# Shaping a minibinder for the molybdopterin synthase sulfur carrier

A phenylalanine sits on a strand of the molybdopterin synthase sulfur carrier subunit, offering its ring in a hydrophobic patch bordered by charged side chains. That patch is the site for a helical minibinder of 68 residues.

Target sequence: MDVLYFAWVRERVGRPKDKLETDAETVRDLVNELREKEERYAAAFADLDALRVAVDQELTDFDAPLKNAREVAFFPPMTGG

Starting binder: DEKEEFRKLLKEYIRYGRKLIKKLRKKGSEDAEFAANFVERMVKKGPKPKTYEEQLELLEWFAYNFVQ

Predicted complex (target, then binder):
């Protein structure tokens, strides 16, 4: 599974992509695993209301299942200002 | 006519995505190329009728964040 990071999420994590294997069942479970990798990840994922997620290029939410997912992308919501 | 409306929306999605990919790749940065590859996967997969607006929002997110 590839995990992609864009905009300030990428900046806080410090890399554009991770390649990992996970038993996470939902996006939320994956976020919990990522938070435990390093403090940078915990900081990037501190507030999920500030984040959007796409699973296999489809915009979705943090309760989405990850079964057979190849790619998960995290990014901030679009701000008007 | 909902099938015809979706076909029109699909054409616009693909056109928008292809133009965005071209603009991103013209910038020449690694970040823009990384984003272009993601958008290319979006266009290849295409949107679903029930979530078309969400998928267009995702394309617009890339345009806003990388093309401005």
């Amino acid at each position: 599974m590839d995990v992609l990071y864009f905009a300030w999420v990428r900046e806080r994590v410090g890399r554009p992509k991770d390649k990992l294997e996970t038993d996470a069942e939902t996006v939320r479970d994956l976020v919990n695993e990522l938070r435990e990798k390093e403090e940078r990840y915990a900081a990037a994922f501190a507030d999920l209301d500030a984040l959007r997620v796409a699973v296999d290029q489809e915009l979705t939410d943090f309760d989405a299942p990850l079964k057979n997912a190849r790619e998960v992308a995290f990014f901030p919501p679009m701000t008007g200002g | 006519d909902e099938k015809e409306e979706f076909r029109k929306l699909l054409k616009e999605y693909i056109r928008y995505g292809r133009k965005l990919i071209k603009k991103l790749r013209k910038k020449g940065s690694e970040d823009a190329e990384f984003a272009a590859n993601f958008v290319e996967r979006m266009v290849k997969k295409g949107p679903k009728p029930k979530t078309y607006e969400e998928q267009l929002e995702l394309l617009e997110w890339f345009a806003y964040n990388f093309v401005q």

All structures and binding effects here are model predictions, so experiments might tell a different story.

The phenylalanine is target F6, and the binder initially surrounds it with F34 and F38 from helix 2 and W61, F62 and F66 from helix 3. Each candidate mutates the parent sequence, meaning the best binder so far, and is compared with it. Residues belong to the binder unless marked as the target's.

## 1. D31E/N37D/F66Y

With D31E/N37D/F66Y, predicted binding is stronger. Y66 keeps a ring against target F6 and adds a hydrogen bond to the backbone of target A7. E31 rests against target R10 where aspartate formed a salt bridge, and position 37 has no lasting contact either way. The new hydrogen bond is a plausible contributor, though no mutation is tested alone. This becomes the parent sequence.

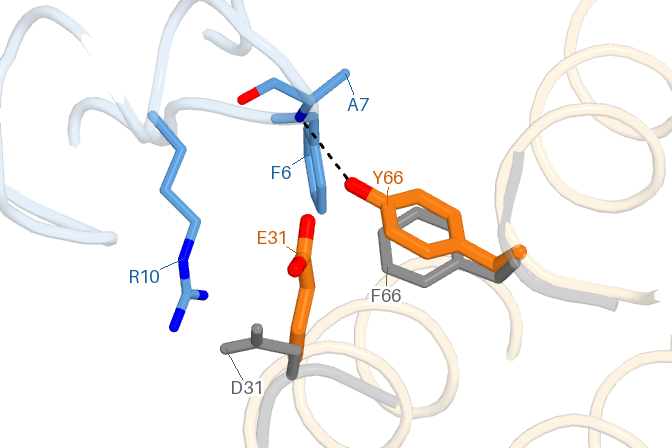
D31E and F66Y near target F6, A7 and R10, with old side chains gray, new ones orange and target residues blue. The close-ups each come from a single predicted structure, whose polar contacts are dashed; the text goes by what most predictions agree on, which may be fewer bonds.

## 2. E31G/R41L

E31G/R41L ranks far lower, and the calculation cannot place the binder reliably. In the parent sequence, E31 touches target R10, while R41 lies against target Q57 and pairs with target E71. Leucine cannot form that salt bridge, and glycine may loosen helix 2.

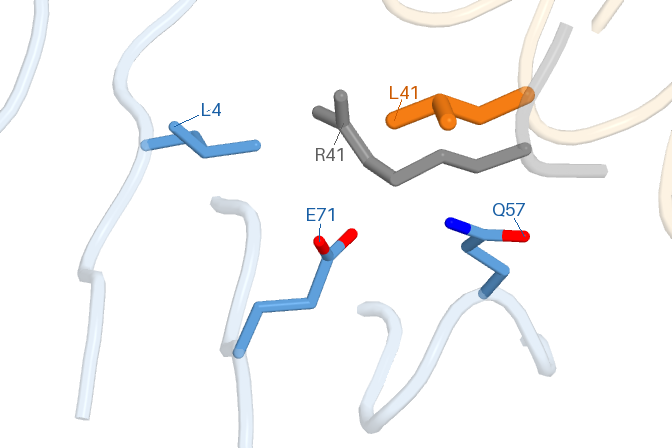
R41L beside target L4, Q57 and E71.

## 3. A35H/F38Y/E54G

Computed binding goes down with A35H/F38Y/E54G. H35 meets target F6 more fully than alanine does, and Y38 keeps the old ring's partners. However, G54 nearly lets go of target L59, K48 leaves target E58, and Q55 loses its hydrogen bond to target Q57. New contacts from T51 and L58 apparently do not compensate.

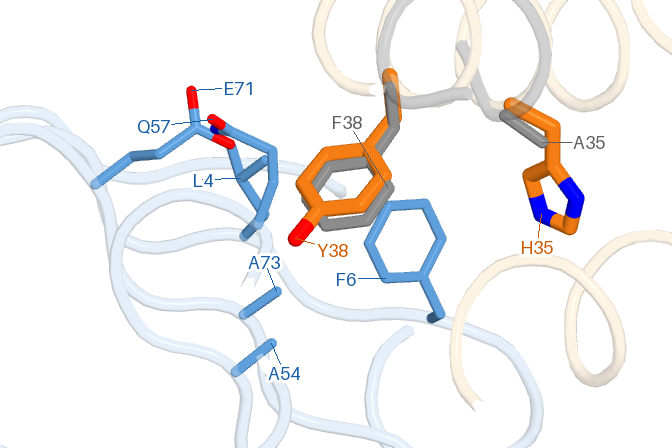
F38Y and A35H among target L4, F6, Q57 and E71.

## 4. E31G/K45T

The calculation strongly disfavors E31G/K45T. On helix 2, the long K45 reaches both the backbone of target D56 and the charge of target E58. Threonine gives these up for a hydrogen bond to target Q57, while G31 only grazes target R10. Both candidates with G31 fare badly, but each also removes a salt bridge elsewhere.

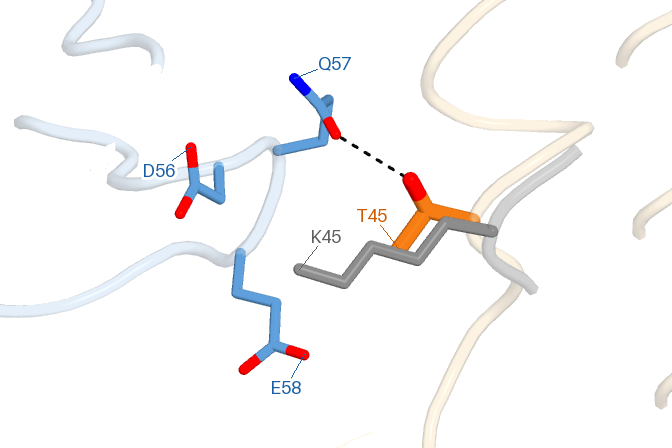
K45T next to target D56, Q57 and E58.

## 5. A35S/T51N

A35S/T51N ranks higher and becomes the parent sequence. S35, on helix 2, only brushes target F6, as alanine did. In the loop, N51 comes just within reach of target E58, while K48 loses its close packing there but keeps the salt bridge. These small shifts do not explain the gain.

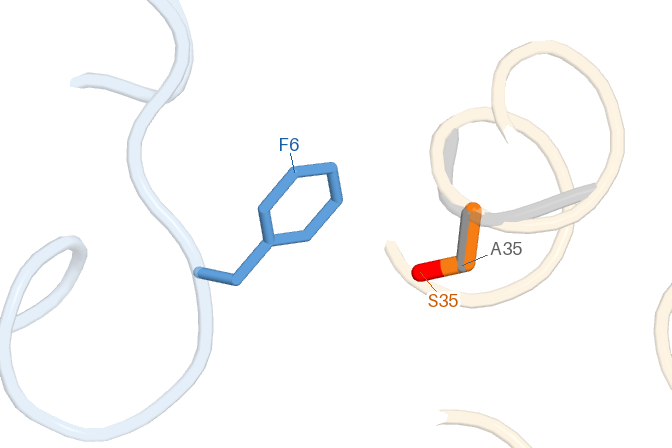
A35S near target F6.

## 6. F62L/Y64Q/Y66F

Predicted binding is weaker for F62L/Y64Q/Y66F. In the parent sequence, Y64 lies against target M78 and hydrogen bonds to the backbone of target G80, and glutamine does neither. L62 and F66 still meet target F6, but F66 lacks the hydroxyl to bond with target A7. W61 also loses its hydrogen bond to target P76, suggesting a looser hold along helix 3.

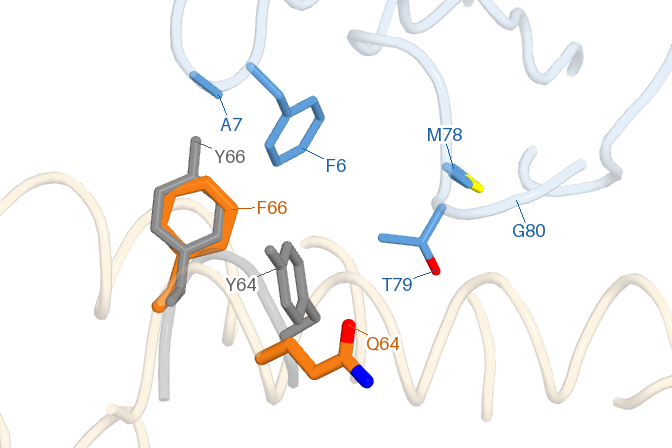
Y66F and Y64Q with target F6, A7, M78 and G80.

## 7. E4K/F38Y

E4K/F38Y leaves the ranking about level, and the parent sequence stays. Position 4, on helix 1, has no stable contact with either charge. Y38 covers the same target residues as phenylalanine: L4, F6, Q57, E71 and A73. The extra hydroxyl seems tolerated, with no evident benefit.

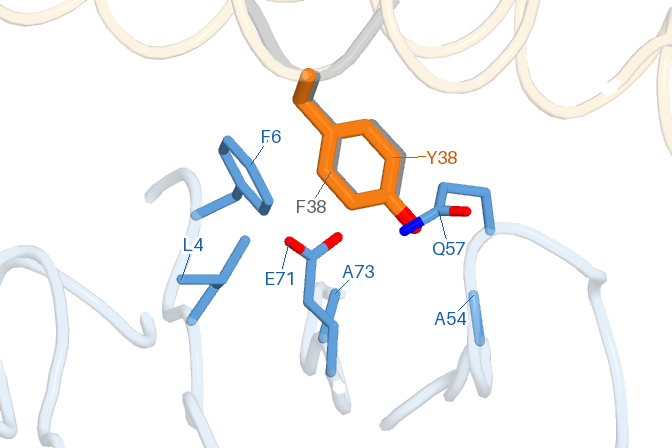
F38Y amid target L4, F6, Q57, E71 and A73.

## 8. F38Y/E54A/E57M

F38Y/E54A/E57M is disfavored by the calculation. Y38 additionally reaches target F75, A54 still touches target L59, and M57 trades a salt bridge with target R52 for contact with target M78. Meanwhile, Y64 comes off that methionine and W61 loses its bond to target P76. Since Y38 seems tolerated, the disturbance along helix 3 is the likelier cost.

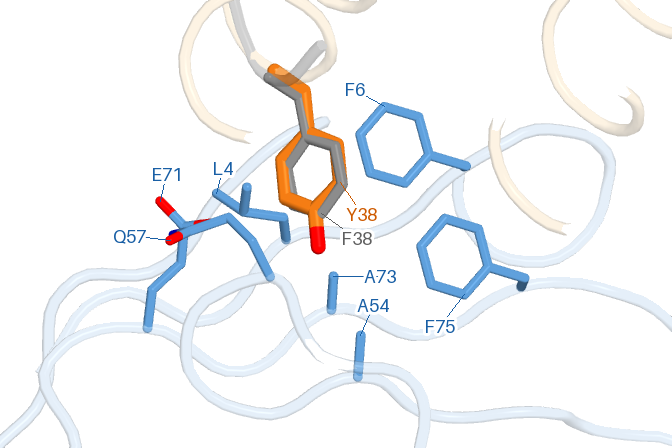
F38Y with target F6, Q57, A73 and F75.

## 9. F34L/E60H/F62L

Computed binding drops with F34L/E60H/F62L. The F34 ring spans target L4, F6, P16 and K17, whereas the smaller leucine reaches only the proline. H60 loses a faint contact with target M78, and L62 stays on target F6. Reduced coverage at 34 may matter, though E57 also loses its salt bridge to target R52.

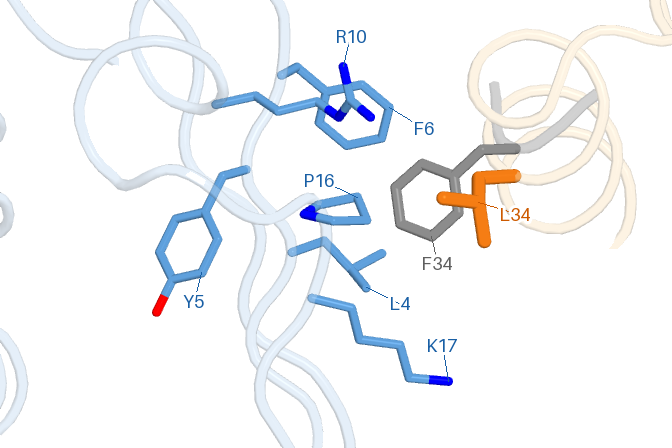
F34L beside target L4, F6, P16 and K17.

## 10. F38Y/Y64D

F38Y/Y64D ranks lower. Y38 keeps its partners and adds target F75, but the short, charged D64 abandons target M78 and G80. The bond from W61 to target P76 disappears again. Given the neutral result with Y38 in candidate 7, losing the tyrosine at 64 is the probable cause.

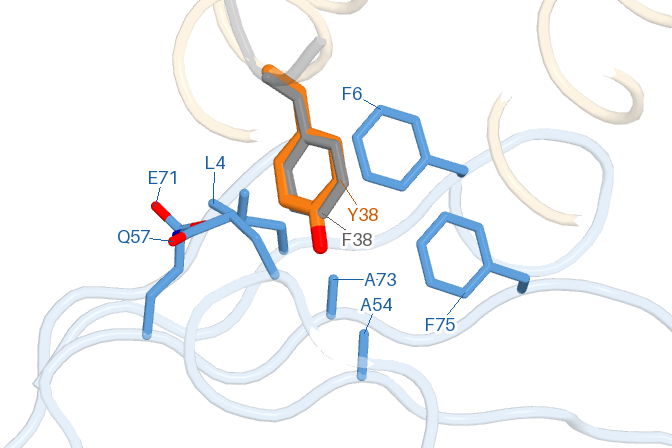
F38Y near target L4, F6, E71 and F75.

## 11. E31D/K48T/Y66F

For E31D/K48T/Y66F, predicted binding is weaker. D31 regains a salt bridge with target R10, but T48 in the loop forfeits one with target E58. F66 holds neither target F6 nor A7 steadily, which fits the idea that the tyrosine hydroxyl helps seat this ring.

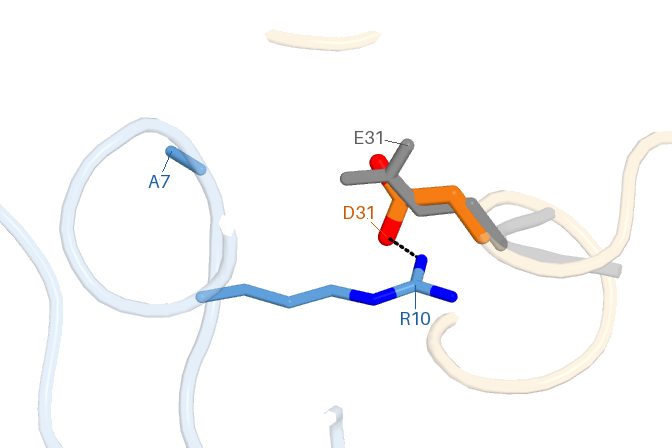
E31D alongside target A7 and R10.

## 12. E31K/F38I/E57F

Computed binding falls sharply with E31K/F38I/E57F. No reliable bound arrangement emerges, so only the old contacts offer clues. Lysine would put a positive charge near target R10, isoleucine removes a broad ring from the target's strands, and F57 cannot form a salt bridge with target R52.

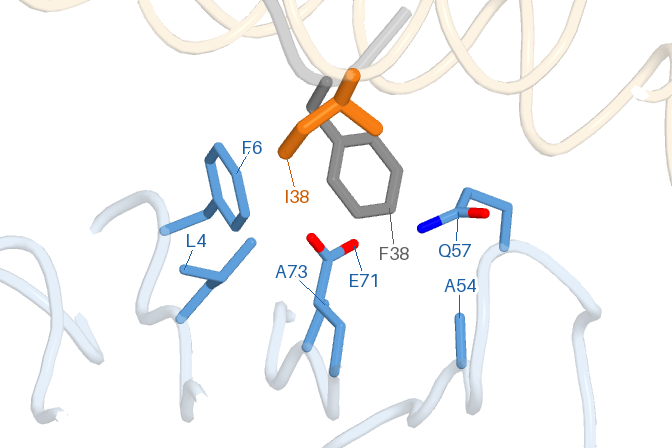
F38I among target L4, F6, Q57 and A73.

## 13. R18K/E57M

R18K/E57M ranks about the same and is not carried forward. Position 18, on helix 1, stays out of the interface. M57 surrenders the salt bridge with target R52 and only skims target M78. That bridge therefore looks dispensable, and its loss alone is unlikely to explain candidate 8.

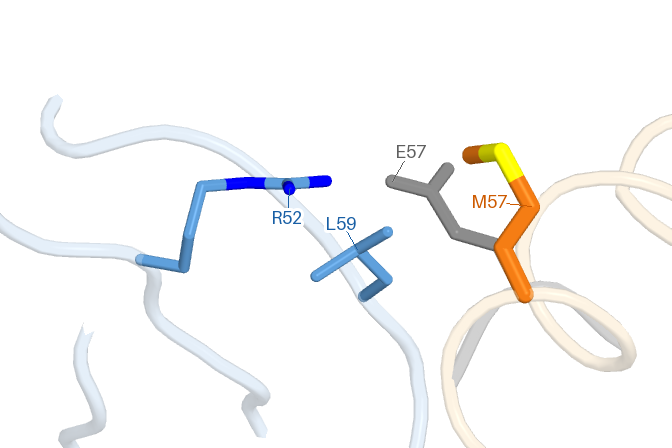
E57M near target R52 and L59.

## 14. R41M/E54R/Y64N

The calculation disfavors R41M/E54R/Y64N. The new side chains still touch target Q57, L59 and M78, respectively. Missing are the salt bridge from position 41 to target E71 and the hydrogen bond from 64 to target G80. Simple contact may be a poor substitute for these polar links.

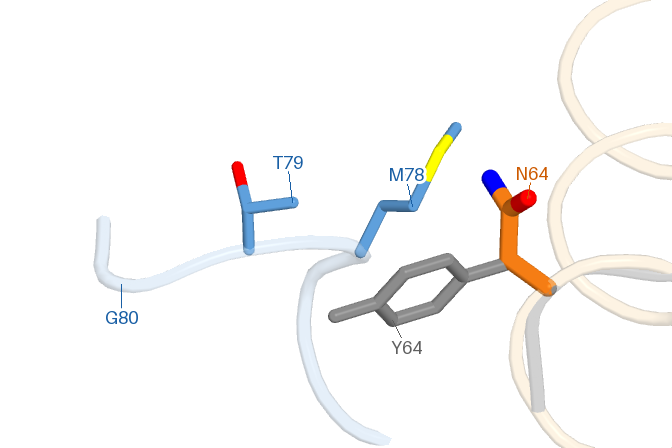
Y64N beside target M78, T79 and G80.

## 15. F38K/E54M/W61M

F38K/E54M/W61M ranks much lower, with no dependable model of the complex. In the parent sequence, W61 spreads across target F6, A7, F75, P76 and M78, an area methionine is unlikely to fill. K38 would bring a charge into a largely hydrophobic patch. Any effect of M54, at the position facing target L59, cannot be separated out.

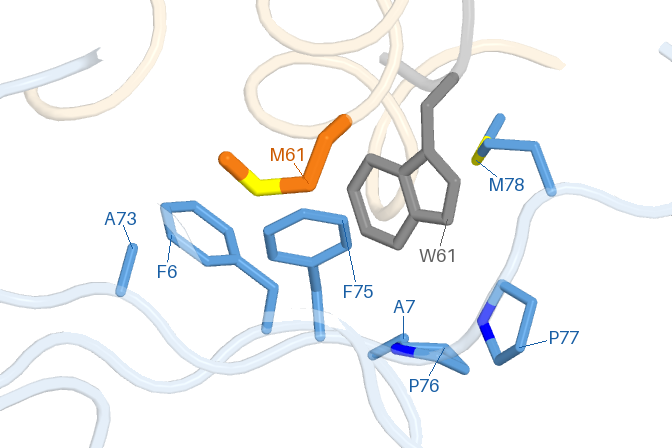
W61M with target F6, A7, F75, P76 and M78.

## 16. R41P/K45R/E54K

Predicted binding is far weaker with R41P/K45R/E54K. P41 loses the salt bridge to target E71, and proline probably distorts helix 2. R45 keeps a positive charge, yet bonds to target Q57 in place of target D56 and E58. K54 still meets target L59. With proline nearby, this says little about arginine on its own.

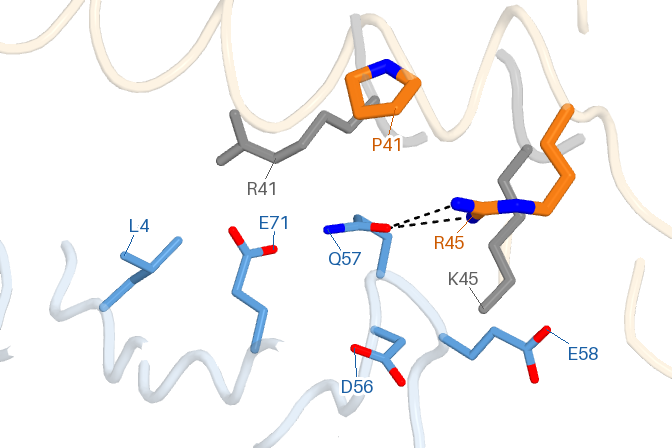
K45R and R41P near target D56, Q57, E58 and E71.

## 17. F34W/W61Y

F34W/W61Y is heavily disfavored by the calculation. W34 retains the old ring's partners. Y61, however, loses target F6 and A7 along with the hydrogen bond to target P76, and Y66 also slips off target F6. The contacts point to tryptophan's size and ring NH at 61, although a cost from the bulkier W34 remains possible.

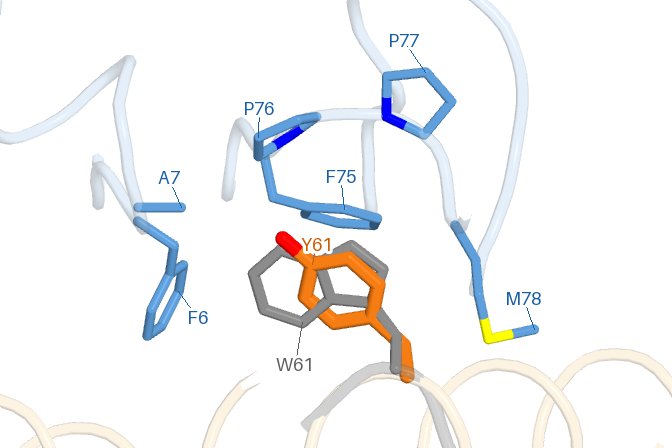
W61Y among target F6, A7, F75 and P76.

## 18. E31D/M42Q

Computed binding is essentially unchanged by E31D/M42Q, so the parent sequence stands. D31 forms a salt bridge with target R10 but also approaches the negative target E11, and the effects may cancel. Q42 lies against target Q57 as methionine did, while Y64 gains a hydrogen bond to target T79.

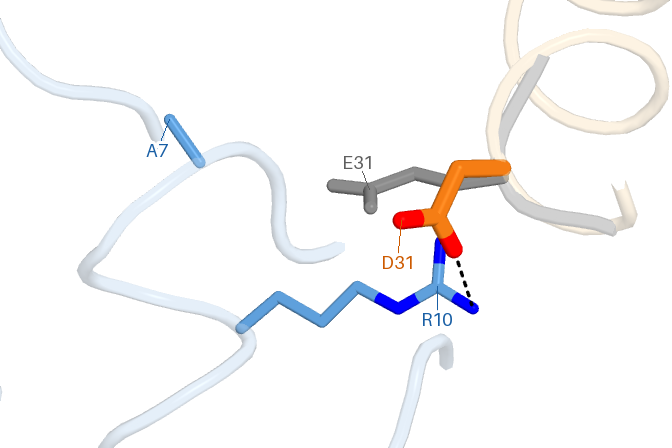
E31D next to target A7 and R10.

## 19. Q55M/Y66L

With Q55M/Y66L, computed binding goes down steeply. The Q55 amide hydrogen bonds to the backbone of target Q57 and L59, whereas methionine merely leans on target Q57. L66 loses hold of target F6 and A7. Removing backbone anchors toward both ends of helix 3 could explain the size of the drop.

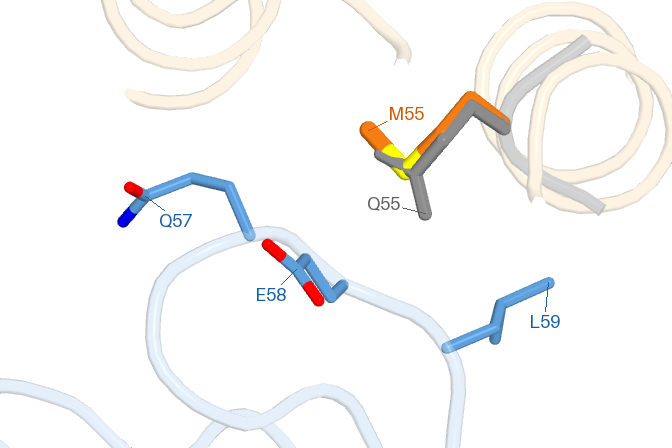
Q55M beside target Q57, E58 and L59.

## What this target wants from a binder

The best design is candidate 5, which carries D31E/A35S/N37D/T51N/F66Y. It ranks far higher than the starting binder, and its interface is predicted with confidence.

Final binder: DEKEEFRKLLKEYIRYGRKLIKKLRKKGSEEAEFSADFVERMVKKGPKPKNYEEQLELLEWFAYNYVQ

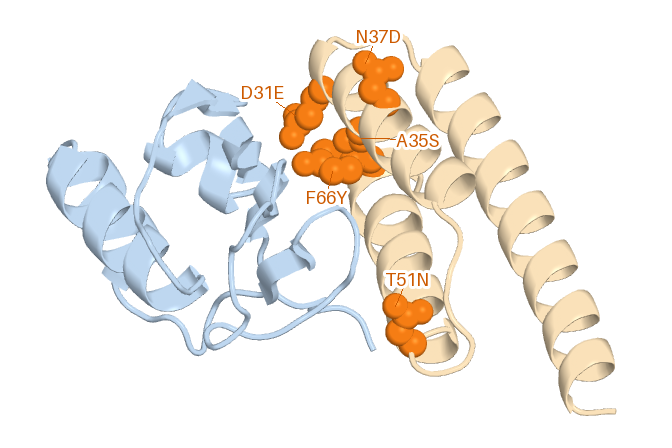
The final complex, with the target pale blue, the binder pale orange and side chains that differ from the start as orange spheres.

The predictions favor an aromatic cluster around target F6: a broad ring at 34, phenylalanine or tyrosine at 38, and tryptophan at 61, with F62 alongside. They also favor side chains that hydrogen bond to the target's backbone. Q55 does this at target Q57 and L59, W61 at target P76, Y64 at target G80, and Y66 at target A7.

Along the rim, the preferred designs keep positive R41 opposite target E71, and K45 and K48 opposite target E58. Either acidic residue appears acceptable at 31, and positions 42 and 57 show room for change.

The calculations argue against shrinking or charging the aromatic cluster, removing the backbone hydrogen bonds, and putting glycine or proline in the interface helices. Because the mutations come in groups, each of these preferences is an inference about predicted binding.